# A nanobody against Rhodococcus MbtB

The target was phenyloxazoline synthase MbtB from Rhodococcus, possibly a single domain of it. The site combined helical residues (L22, L35, D37, E38) with loop residues (V24, P25, T27, E28, I29, D30, D32, A33, G39), mixing acidic and hydrophobic side chains.

Target sequence: MSSAPSTVPTRDRIRADVADVLDVPVTEIDDDANLLDEGMDSVRVMALVERWRADGVQVDLVDLVGEPTLDAWFEVTAAR

Starting nanobody: QVQLVESGGGLVQAGDSLTLSCAASGRTSSLYRMGWFRQHPGKEREFVASISLRTGATYYADSVKGRFTISRDDVKNMVYLQMNSLKPEDTAVYYCAATAHIRNGKRPSRADYWGQGTQVTVSS

Numbering is sequential along each chain and follows no antibody scheme. All structures and binding changes here are computational predictions, not observations. Each candidate was built on and compared with the current lead, initially the starting nanobody.

## The CDR1 and CDR2 side

R33K with Y59W was scored as a large loss in predicted affinity. The binder's R33 had formed a salt bridge with target E38, and its Y59 had hydrogen-bonded to and rested against target D37. Lysine kept the charge with a different tip, and tryptophan added bulk. No reliable pose emerged to separate their effects.

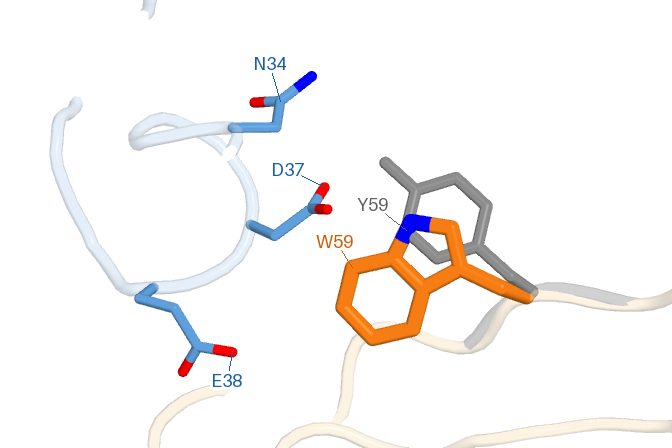
Y59W overlaid on the lead's pose near N34, D37 and E38, with the old side chain gray, the new one orange and target residues blue. Only one of the repeated predictions is pictured each time, with dashes for its possible hydrogen bonds; the text follows the consensus of the predictions, so the two can differ.

Adding Y32P and R110L was predicted to make binding much weaker. Y32 in CDR1 had lain against target V24 and E28, hydrogen-bonding to the latter, while R110 in CDR3 had paired with D30 and D32. Neither replacement could supply those polar contacts, and the binder's placement became uncertain.

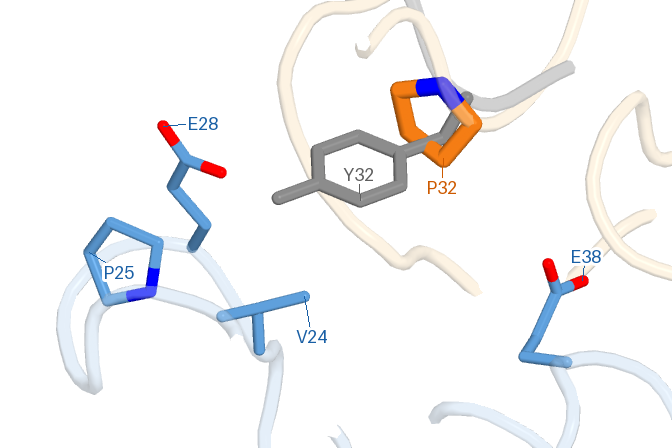
Y32P beside target V24, P25, E28 and E38.

With Y32D and A100V in place, computed binding fell sharply. Aspartate traded the tyrosine ring for a negative charge near target E28, a plausible source of repulsion. Valine enlarged a CDR3 residue that had only grazed E28. Without a dependable pose, neither could be singled out.

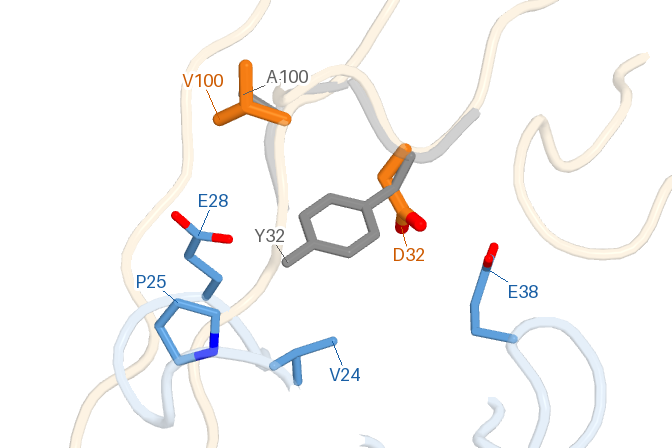
Y32D and A100V overlaid on the lead's pose near target V24, P25, E28 and E38.

Introducing R33L and T55Y gave much looser predicted binding and no trustworthy pose. Leucine removed the salt bridge to target E38. In CDR2, T55 had hydrogen-bonded to the target's D37 backbone and sat against E38, where a tyrosine ring may have been too large.

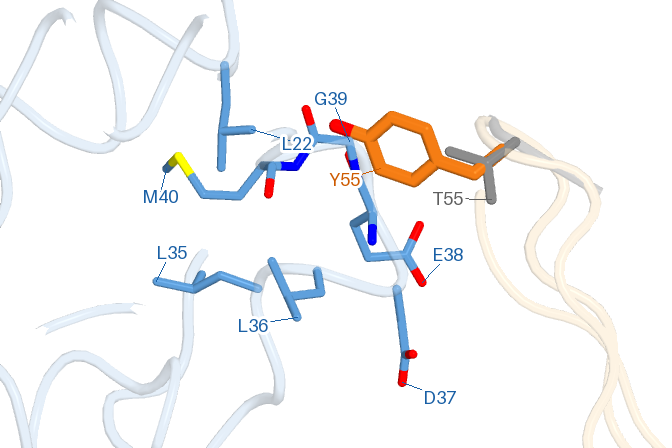
T55Y overlaid on the lead's pose near target L22 and L35 through M40.

With A57P, the modelled binder held the target less firmly. A57 had only brushed target D37, so lost contacts hardly explained the result. Proline may have distorted CDR2, though the pose was too uncertain to tell.

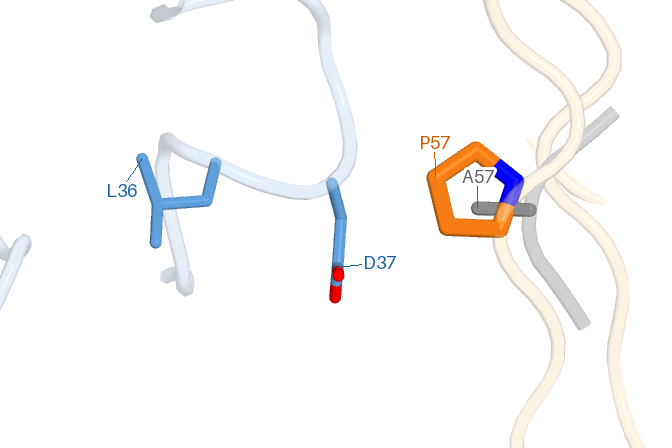
A57P beside target L36 and D37.

## CDR3 and the target's T27–A33 loop

The next change was H101R, and predicted affinity improved. Histidine had simply rested against target E28. Arginine kept that contact, added a hydrogen bond to the T27 backbone and formed a salt bridge with D30. Its reach and positive charge apparently suited this acidic loop, and the candidate became the current lead.

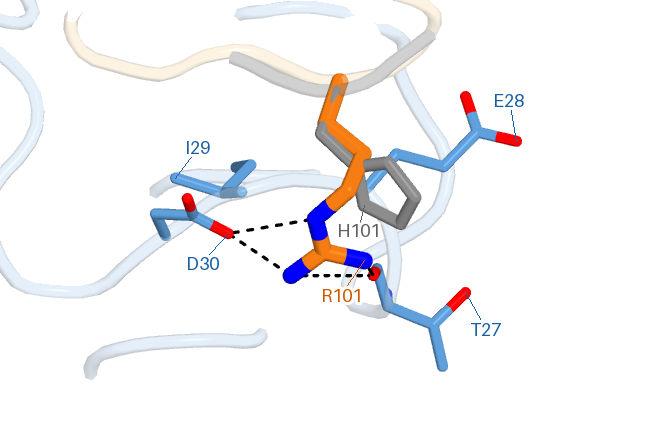
H101R beside target T27, E28, I29 and D30.

A57D with N104L registered a large loss in computed affinity. Both binder residues had been peripheral, A57 near target D37 and N104 near A33. The new aspartate may have repelled D37, and leucine brought a nonpolar group to a largely polar edge, but no convincing pose was available to check either idea.

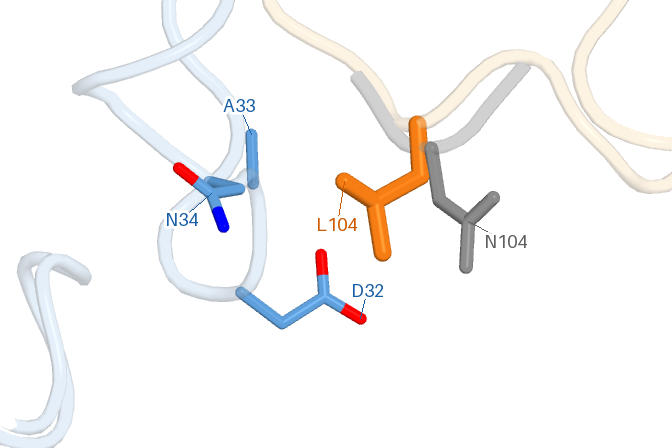
N104L overlaid on the lead's pose near target D32, A33 and N34.

## Around target D37 and E38

Adding T55V and S109E made predicted binding tighter. Valine, similar in shape to threonine, gave up the hydrogen bond to the target's D37 backbone but still sat against E38, suggesting that fit mattered more than the hydroxyl. Position 109 in CDR3 had no lasting target contact before or after. The contacts did not clearly explain the gain, and both changes entered the current lead.

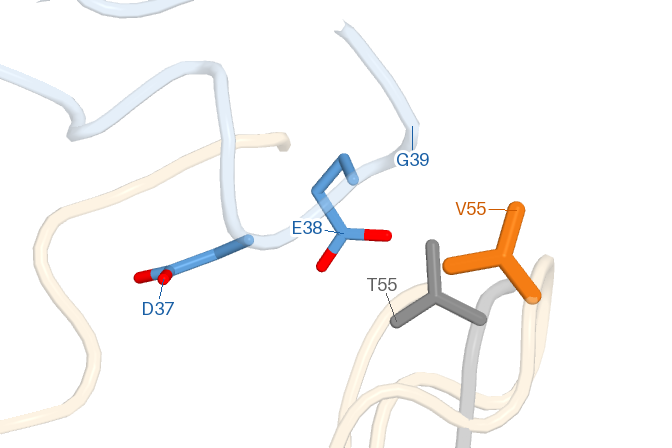
T55V beside target D37, E38 and G39.

With R33S and Y59V in place, computed binding rose. R33 had been bridging to target E38 and hydrogen-bonding to the D37 backbone, whereas serine hardly reached E38. V59 stayed against D37 without tyrosine's hydrogen bond. Elsewhere, the binder's N104 gained contact with D32, and its Y32 lost contact with V24. Smaller side chains may have let the binder settle differently, though the contacts left the reason unclear. Both changes were carried forward.

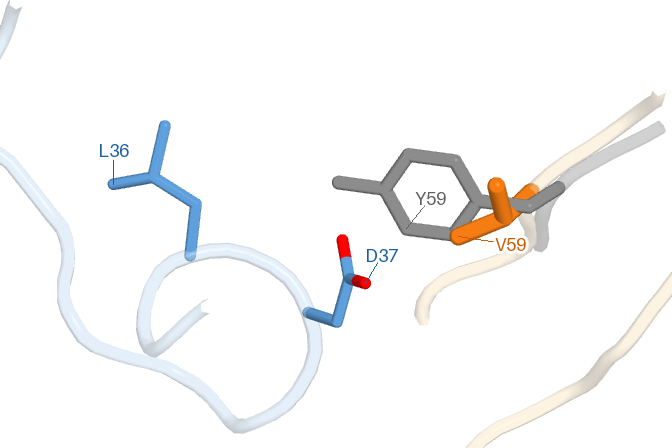
Y59V beside target L36 and D37.

Introducing S33D and N104L produced much looser predicted binding, with no reliable pose. Aspartate put a negative charge near target E38, and leucine replaced an asparagine that now lay against D32. N104L had appeared in two unfavorable pairs, but was never tested alone.

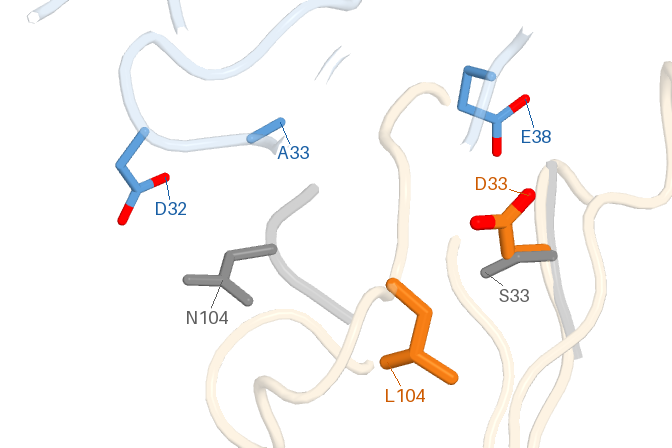
N104L and S33D overlaid on the lead's pose near target D32, A33 and E38.

With R54S, the binder was predicted to hold the target far less firmly. In the current lead, this CDR2 arginine hydrogen-bonded to the backbones of target L22 and E38, lay against V24 and formed a salt bridge with E38. Serine had neither the length nor the charge for that work. The pose became uncertain after this single change, suggesting that R54 was an anchor.

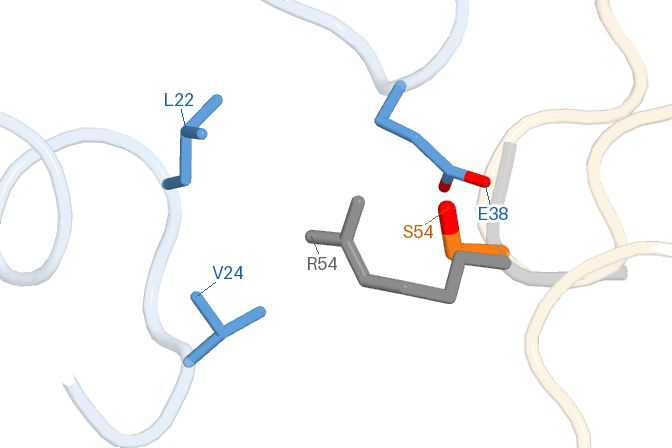
R54S overlaid on the lead's pose near target L22, V24 and E38.

## Binder positions 55 and 110

Next came V55T with R110E, and predicted affinity worsened. V55 had rested on target E38 and G39; threonine kept the E38 contact and restored the hydrogen bond to the D37 backbone. At 110, the salt bridge with target D32 gave way to a glutamate close to both D30 and D32, probably a repulsive arrangement. The binder's V59 and N104 also lost their contacts with D37 and D32, respectively.

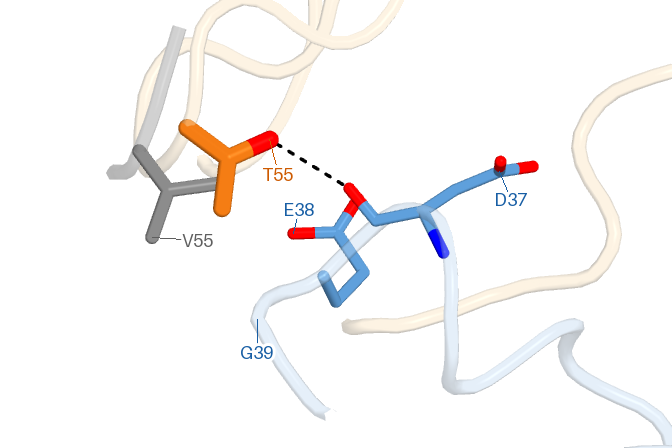
V55T beside target D37, E38 and G39.

V55G with R110E was scored as a large loss in predicted affinity. Glutamate again faced target D32, and glycine made no stable contact. The pose shifted, costing the binder's R54 both its bonds to E38 and R103 its packing against D30. This candidate differed from the previous one only at 55, so a side chain there appeared to help seat CDR2.

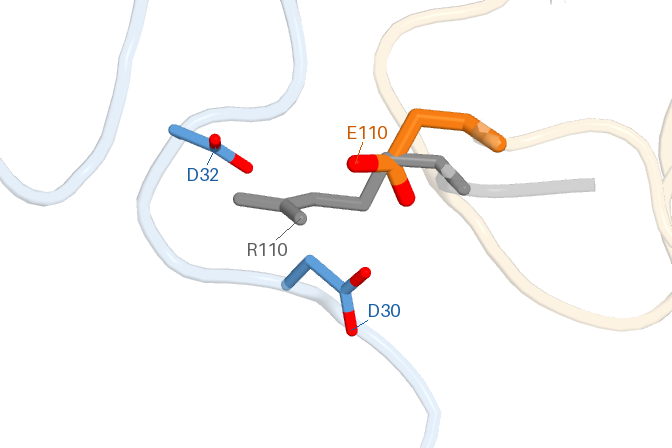
R110E beside target D30 and D32.

## The middle of CDR3 and its CDR2 partners

Adding R101P was predicted to make binding much weaker, and left no credible pose. Proline could not reproduce arginine's hydrogen bond to target T27 or its salt bridge to D30. It may also have bent the backbone beside the binder's I102.

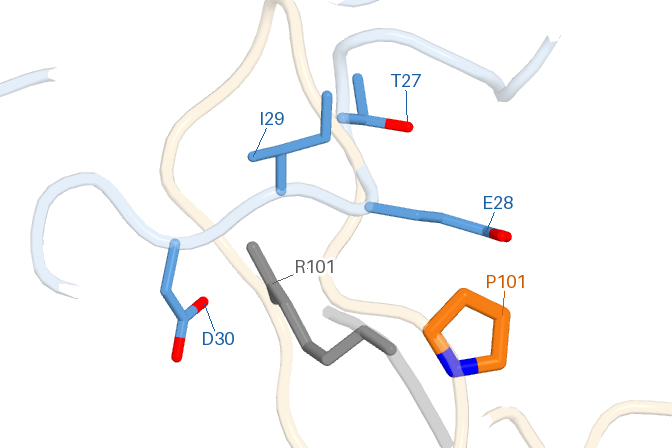
R101P overlaid on the lead's pose near target T27, E28, I29 and D30.

With R54S and I102L in place, computed binding fell steeply and the pose was unresolved. I102 had nestled against target V24, I29 and E38, with backbone-to-backbone hydrogen bonds to E28 and D30. Leucine kept the hydrophobicity with different branching. Because R54S alone had caused a large predicted loss, leucine's own effect remained unknown.

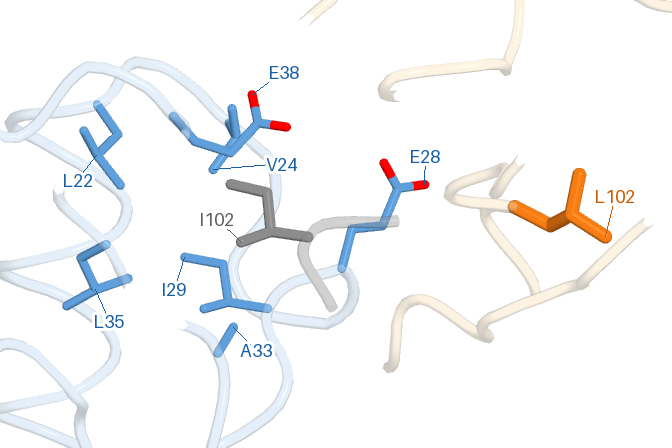
I102L overlaid on the lead's pose near target L22, V24, E28, I29, A33, L35 and E38.

Introducing V55I and I102K led to far looser predicted binding, without a dependable pose. Isoleucine added bulk where valine had met target E38 and G39. Lysine placed a charge where I102 had covered hydrophobic V24 and I29, which could have been costly even on an acidic target. Either change might have been responsible.

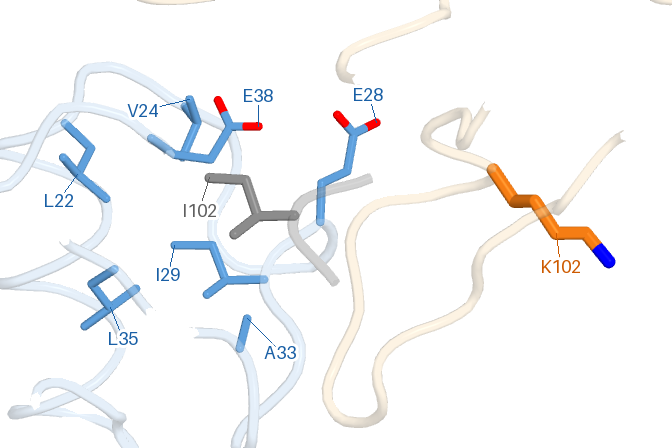
I102K overlaid on the lead's pose near target L22, V24, E28, I29, A33, L35 and E38.

With V59N and R101Q, the modelled binder held the target less firmly. N59 exchanged valine's packing against target D37 for a hydrogen bond. Q101 kept the T27 backbone hydrogen bond and the E28 contact but lost the D30 salt bridge. That was consistent with charge mattering at 101, although V59N may have contributed.

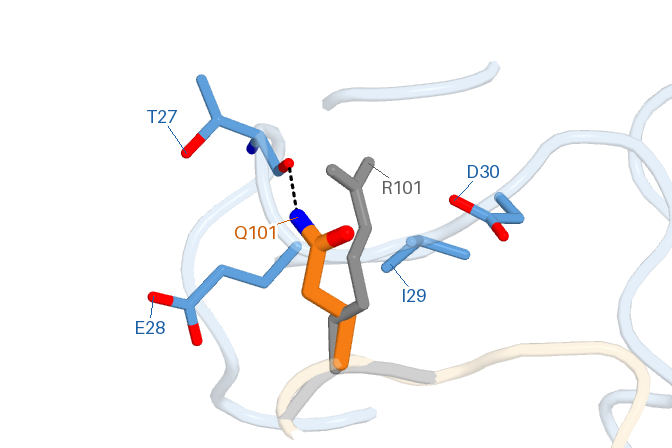
R101Q beside target T27, E28, I29 and D30.

## What the target wants from a binder

The best design carried R33S, T55V, Y59V, H101R and S109E. Its predicted binding was far better than that of the starting nanobody, and its interface was modelled with confidence.

Final nanobody: QVQLVESGGGLVQAGDSLTLSCAASGRTSSLYSMGWFRQHPGKEREFVASISLRVGATVYADSVKGRFTISRDDVKNMVYLQMNSLKPEDTAVYYCAATARIRNGKRPERADYWGQGTQVTVSS

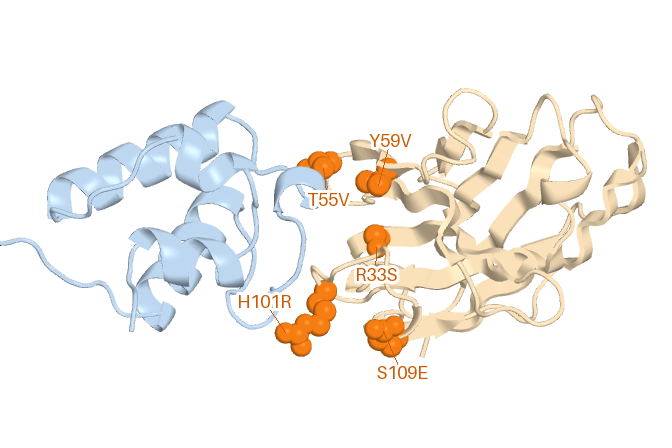
The final complex, with the target pale blue, the binder pale orange and side chains that differ from the start as orange spheres.

The predictions favor long, positive binder side chains at specific sites: R54 against target E38 and the L22 backbone, and R101 against D30 and the T27 backbone. Single changes supported both. R103 and R110 added salt bridges to target D30 and D32, while the binder's Y32 and S52 hydrogen-bonded to E28 and E38, and N104 rested on D32.

They also favor a hydrophobic residue at binder position 102, covering target V24 and I29 while its backbone pairs with the loop. Compact residues suited the area around target D37 and E38, with serine at binder position 33 and valines at 55 and 59, though that evidence came from paired changes.

The predictions argue against shortening R54 and against proline at 57 or 101. Less directly, they discourage acidic residues facing the target's carboxylates (binder positions 32, 33, 57 and 110), lysine at 102, leucine at 104, and either glycine or added bulk at 55.